User: What surface of the bacterial diversity-generating retroelement protein Avd does this 66-residue minibinder cover?

Target: MEVRMDERKQSPIFARTSDFIIWLLDHTEKFPKSERFRMGKRIEDSVFSFYELLIEATRSTKRKRQLLIQADVELEKLRLYVRMSQQRRLTSLPQYRFAAGVLIEIGKLLGGWLKTVPEI

Starting binder: MLSKEEKAEEYKKLFFKYFGDDDSMVRFIKRLNSSNSFFFKAFADAISSVDASEEDKKLIKELLKQ

Backbone model:
Amino acid sequence: MEVRMDERKQSPIFARTSDFIIWLLDHTEKFPKSERFRMGKRIEDSVFSFYELLIEATRSTKRKRQLLIQADVELEKLRLYVRMSQQRRLTSLPQYRFAAGVLIEIGKLLGGWLKTVPEI
Amino acid sequence: MLSKEEKAEEYKKLFFKYFGDDDSMVRFIKRLNSSNSFFFKAFADAISSVDASEEDKKLIKELLKQ
Repeated sequence: MEVRMDERKQSPIFARTSDFIIWLLDHTEKFPKSERFRMGKRIEDSVFSFYELLIEATRSTKRKRQLLIQADVELEKLRLYVRMSQQRRLTSLPQYRFAAGVLIEIGKLLGGWLKTVPEI
Repeated sequence: MLSKEEKAEEYKKLFFKYFGDDDSMVRFIKRLNSSNSFFFKAFADAISSVDASEEDKKLIKELLKQ
């Protein structure tokens, strides 16, 4: 199986993350001005870094596993920041449950991708 | 009983009912279709965490089983 097949199998994670990013940008845009450059920026930077690491992983055989592990770290950071936004009342409880649920499902897609990548 | 398209429409009706005043949610829900089932569980979890009617809670459980 070639890298091409891996990319096809991982097509849903790109589409799902892209859709989520659009919602997330709409959401953080509504933060108070003071929070847009603090909590909003943290959330946005983390989700873009996550997506960019996935893109880079499709382009590298040598570093693919390393890049996916880095993406998993960014995903964990994103989960934390979304939780903090709820705790700071920037994100309502229903909005938080939606976002957290999406991030769990994206994490499952990432975990499935990692299983296909040899450790060697 | 319900087709994939009918399930998607039922989910969207519920989502609009509970998120209709949230512009970013409304814009997102409008992009959902039967092939976007990935997001339906997250929406269902969000609705179940609010004071949704017992009828709507039962409907969500049925939609998730299928």

Model: It covers a helical surface where Avd's hydrophobic Trp23, Pro94, Phe98 and Val102 lie among charged residues such as Arg16, Asp19 and Asp26. All structures and binding outcomes here are computed, not measured.

User: Tell me whether changing binder Phe43 to Leu affects binding.

Model: It seems to: predicted binding improves. Both side chains rest against target Phe98 from helix 3, so no ring appears necessary here. Binder Phe39 gains contact with target Phe98, and binder Ala46 with target Arg97, although binder Ser35 loses a hydrogen bond. The smaller leucine may let the helix settle better. Leu43 is carried forward.

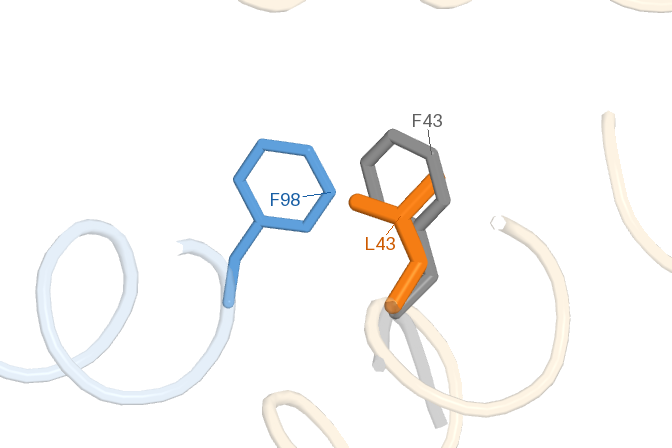
Binder Phe43 to Leu beside target Phe98, with the old side chain gray, the new one orange and the target blue. These views use one predicted model apiece and draw its polar contacts as dashes; a bond that most other predictions lack is treated as absent in the text.

User: Does the Ser49 to Trp mutant outperform the best design so far?

Model: No, it is predicted to underperform. In helix 3, serine and tryptophan alike only graze target Arg97, and binder Val50 loses contact with target Leu93. The large ring apparently adds bulk without useful packing.

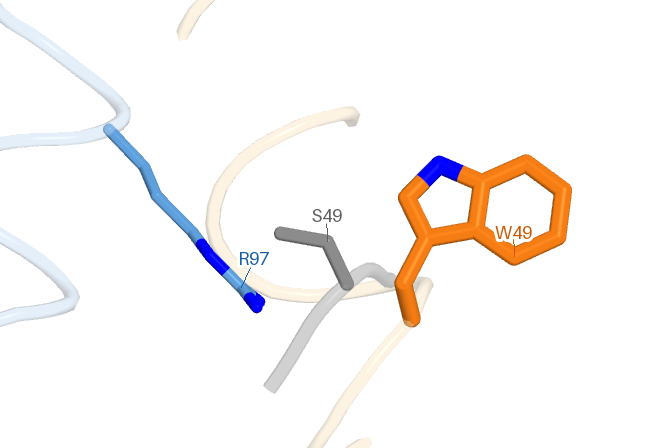
Binder Ser49 to Trp beside target Arg97.

User: How does Phe28 to Trp alter the way the binder recognises Avd?

Model: Modelled recognition worsens greatly. This helix 2 position still meets target Asp19, Trp23 and Phe98, but binder Ser24, Ala46 and Val50 lose contacts. The larger ring may wedge the surfaces apart elsewhere.

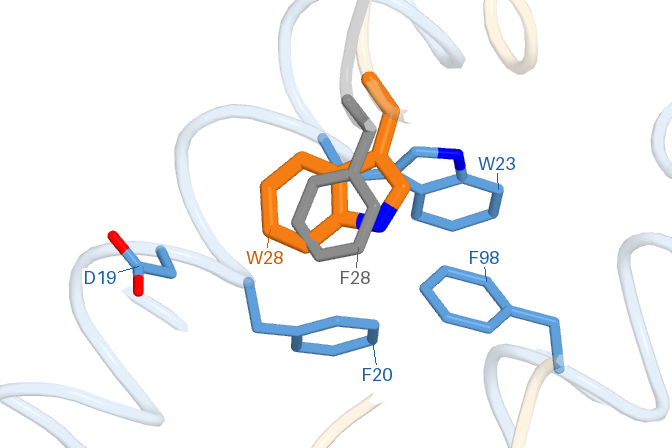
Binder Phe28 to Trp among target Asp19, Phe20, Trp23 and Phe98.

User: Explain briefly how Met25 to Asn changes binding.

Model: It severely erodes predicted binding. Methionine in helix 2 lies against target Trp23 and Phe98, while the mutant cannot be placed reliably. A short, polar amide probably suits those aromatic rings poorly.

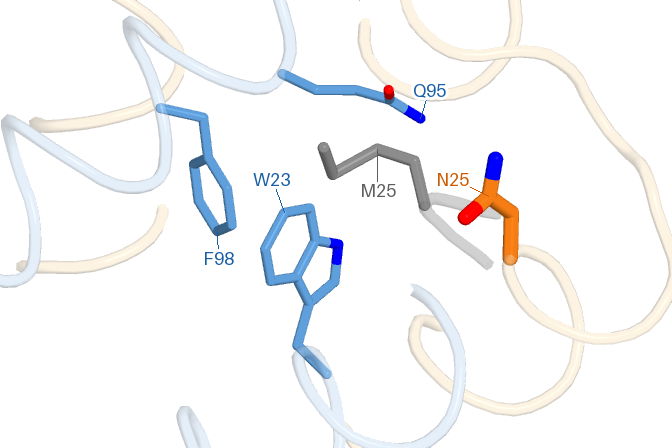
Binder Met25 to Asn near target Trp23, Gln95 and Phe98.

User: Is binding lost with Phe38 to Ser?

Model: Yes, expected binding declines sharply. From helix 3, phenylalanine spans target Arg16, Glu105, Ile106 and Leu109. With serine, the binder's position becomes uncertain, plausibly because a small hydroxyl side chain cannot replace that broad nonpolar surface.

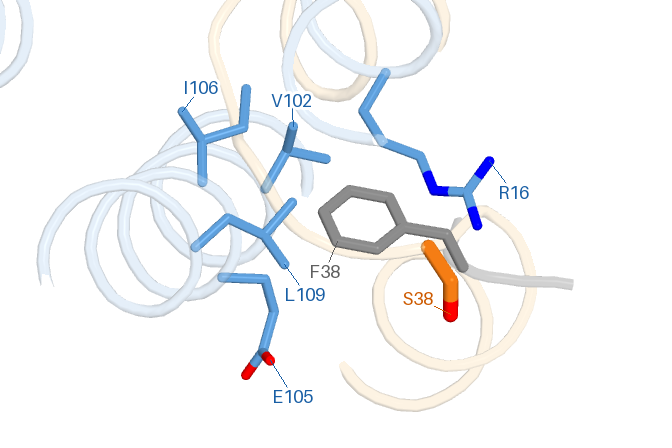
Binder Phe38 to Ser, overlaid on the earlier pose, with target Arg16, Val102, Glu105, Ile106 and Leu109.

User: Tell me whether Phe19 to Thr affects binding.

Model: It seems to: computed binding weakens greatly. Phenylalanine reaches from helix 1 to target Pro94, whereas threonine makes no lasting contact. Aromatic rings stack well against proline, and new contacts elsewhere, including a salt bridge from binder Arg31 to target Asp26, apparently cannot compensate.

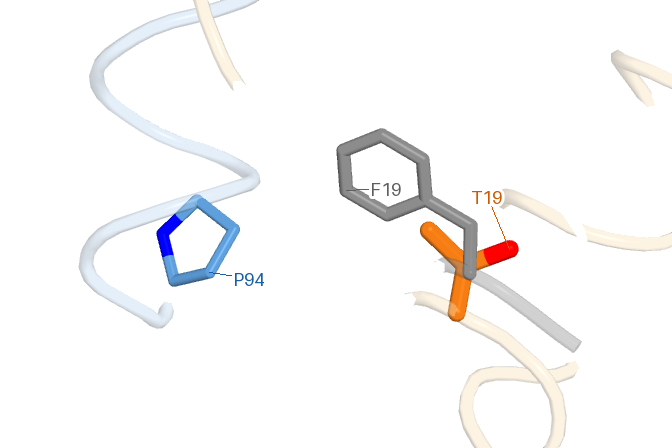
Binder Phe19 to Thr beside target Pro94.

User: Does the Phe39 to Val mutant bind better than the best design so far?

Model: No, it is predicted to fall far short. The helix 3 phenylalanine touches target Arg16, Asp19, Phe98 and Val102. Valine only brushes Phe98 and seems too short to fill the space.

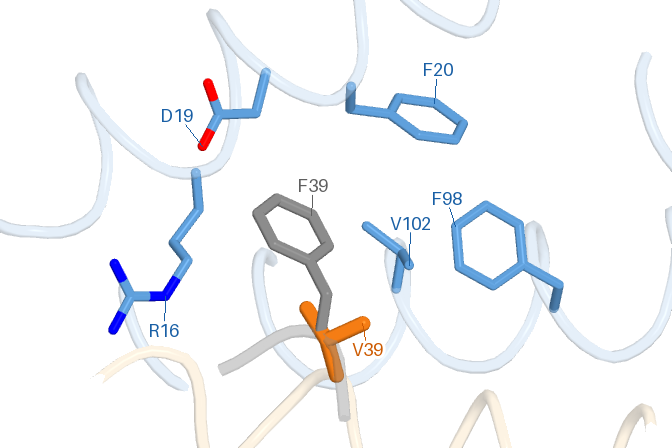
Binder Phe39 to Val among target Arg16, Asp19, Phe20, Phe98 and Val102.

User: How does Asp22 to Asn alter recognition?

Model: Predicted recognition becomes much worse. This binder loop position keeps its hydrogen bond to target Gln95, though binder Ser24 loses one to the backbone of target Asp26. The contacts hardly explain so large a drop; perhaps the negative charge stabilises the start of helix 2.

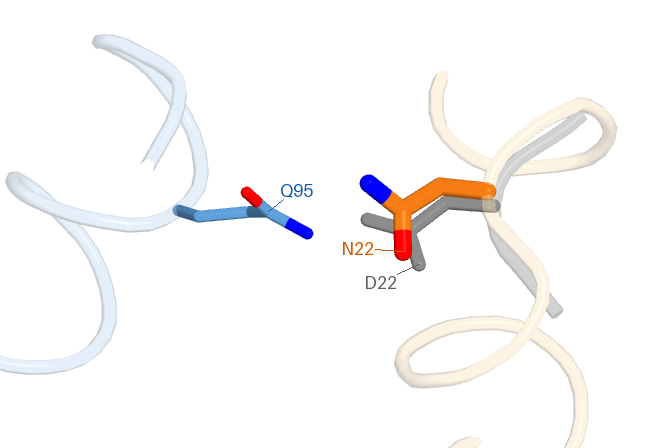
Binder Asp22 to Asn beside target Gln95.

User: What does Ala42 to Pro do to binding?

Model: It boosts predicted binding. Both residues sit in helix 3 against target Phe98, Gly101 and Val102, so new partners don't explain the gain. Proline often disrupts helices, but here its ring may fit the space over the glycine. Pro42 is carried forward with Leu43.

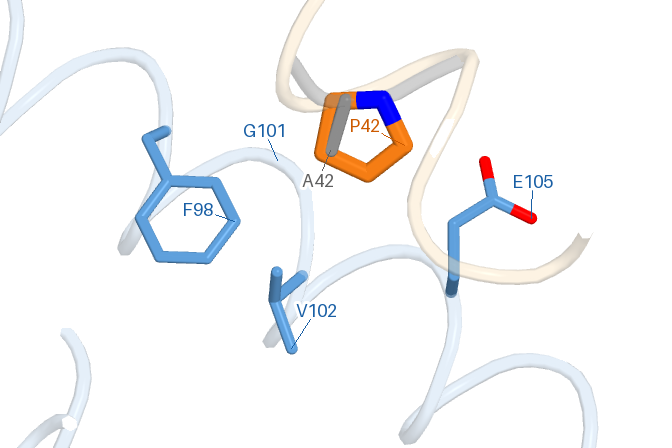
Binder Ala42 to Pro against target Phe98, Gly101, Val102 and Glu105.

User: Is binding lost with Ser24 to Thr?

Model: No, it is predicted to be preserved. This helix 2 position keeps its contact with target Asp26 and adds target Lys30. An extra methyl seems to offer little beside these charged residues, and Ser24 stays.

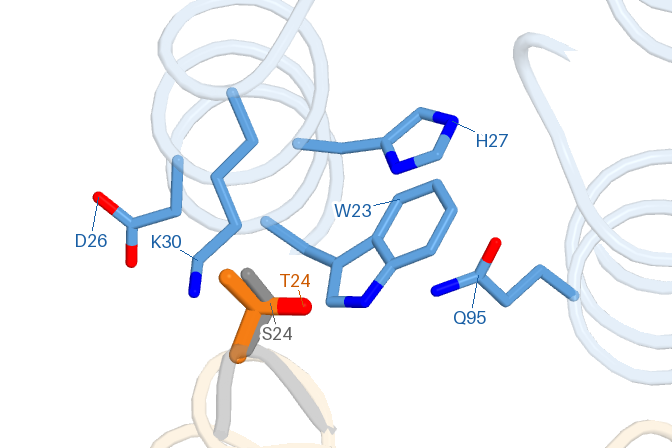
Binder Ser24 to Thr near target Trp23, Asp26, His27, Lys30 and Gln95.

User: Tell me whether Met25 to Val affects binding.

Model: It seems to: modelled binding weakens drastically. As with asparagine, no dependable bound arrangement emerges. Valine is nonpolar, so reaching target Trp23 and Phe98 probably also takes methionine's length and flexibility.

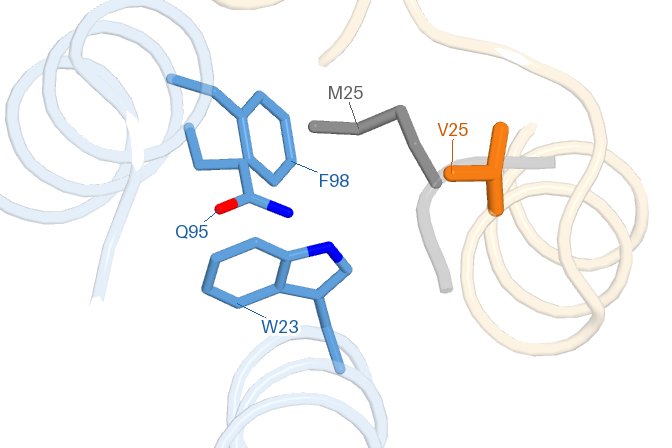
Binder Met25 to Val near target Trp23, Gln95 and Phe98.

User: Does the Arg31 to Ala mutant outperform the best design so far?

Model: No, they are predicted to perform alike. The helix 2 arginine only skims target Ile22 and Trp23, so alanine's lack of contact probably costs little. Target Lys30 trades a salt bridge with binder Asp23 for a hydrogen bond with binder Ser24. Arg31 stays.

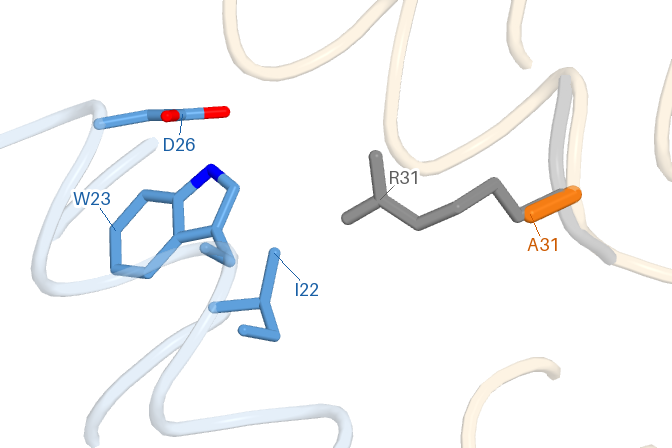
Binder Arg31 to Ala near target Ile22, Trp23 and Asp26.

User: How does Phe39 to His alter recognition?

Model: Computed recognition worsens. Histidine hydrogen-bonds to target Asp19 but gives up Arg16, Phe98 and Val102, while binder Phe38 slips off target Glu105, Ile106 and Leu109. The polar bond apparently doesn't repay the lost packing.

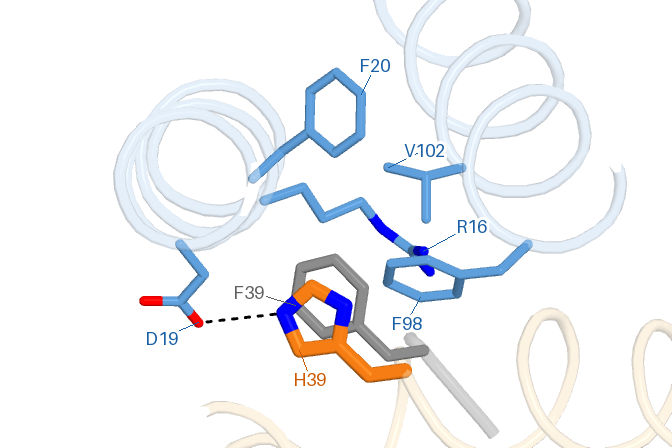
Binder Phe39 to His among target Arg16, Asp19, Phe20, Phe98 and Val102.

User: Explain briefly how Ser49 to Ile changes binding.

Model: It badly erodes expected binding. The binder shifts, taking this position from target Arg97 to Gly101 and Ile104. Binder Phe19 leaves target Pro94 for Arg97 and Phe98, and binder Phe38 loses target Arg16 and Glu105. As with tryptophan, bulk seems unwelcome here.

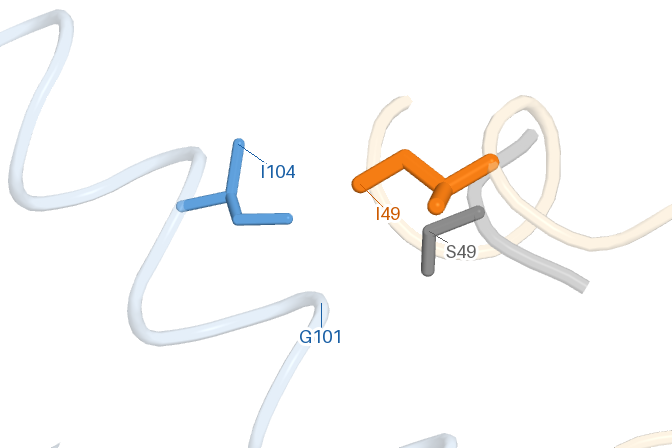
Binder Ser49 to Ile, with the old binder overlaid on the new pose, beside target Gly101 and Ile104.

User: Is binding lost with Phe39 to Leu?

Model: Yes, predicted binding declines steeply. Leucine holds on to target Phe98 but not Arg16, Asp19 or Val102, and binder Phe38 loses target Ile106 and Leu109. Together with valine and histidine, this suggests the position needs a large, flat, nonpolar ring.

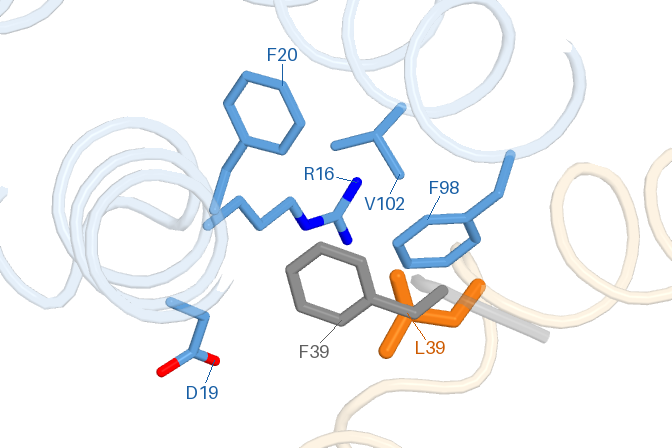
Binder Phe39 to Leu among target Arg16, Asp19, Phe20, Phe98 and Val102.

User: Tell me whether Ser49 to Ala affects binding.

Model: It doesn't appear to in the predictions. Alanine keeps serine's contact with target Arg97 and adds Leu93 and Pro94 without clear benefit. Small size seems to matter more than the hydroxyl, and Ser49 stays.

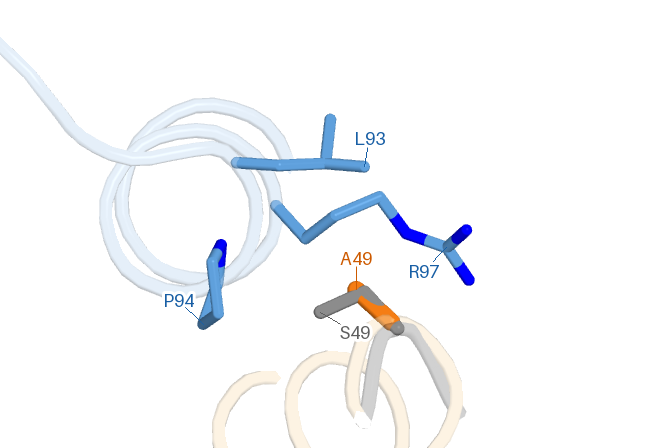
Binder Ser49 to Ala beside target Leu93, Pro94 and Arg97.

User: Which design is best overall?

Model: The one with the substitutions Phe43 to Leu and Ala42 to Pro, which is predicted to bind far better than the start, with a confidently modelled interface.

Its sequence: MLSKEEKAEEYKKLFFKYFGDDDSMVRFIKRLNSSNSFFFKPLADAISSVDASEEDKKLIKELLKQ

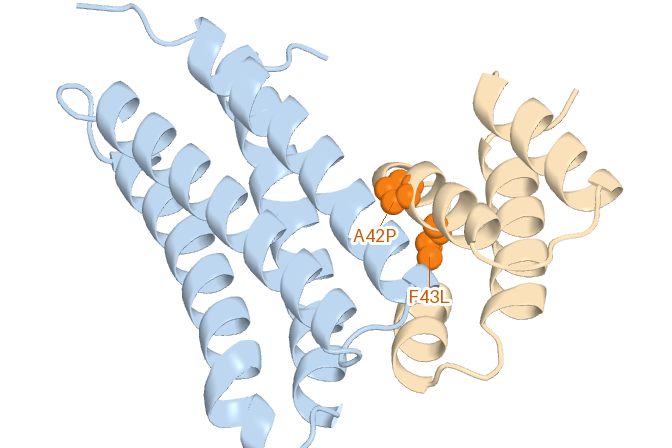
The final complex, with the target pale blue, the binder pale orange and binder Pro42 and Leu43 as orange spheres.

User: What does Avd want from a binder?

Model: The predictions favor closely fitted nonpolar side chains around target Phe98. On the binder, that means a long, flexible Met25, phenyl rings at 28 and 39, proline at 42 and leucine at 43. On the flanks, binder Phe19 covers target Pro94, and binder Phe38 covers target Ile106 and Leu109. Aspartate is preferred to asparagine at binder position 22, facing target Gln95, while binder positions 24 and 31 tolerate the substitutions tried.

The predictions argue against shortening binder Met25, replacing the rings at 19, 38 or 39 with smaller or polar groups, enlarging Phe28, or putting a bulky residue at 49.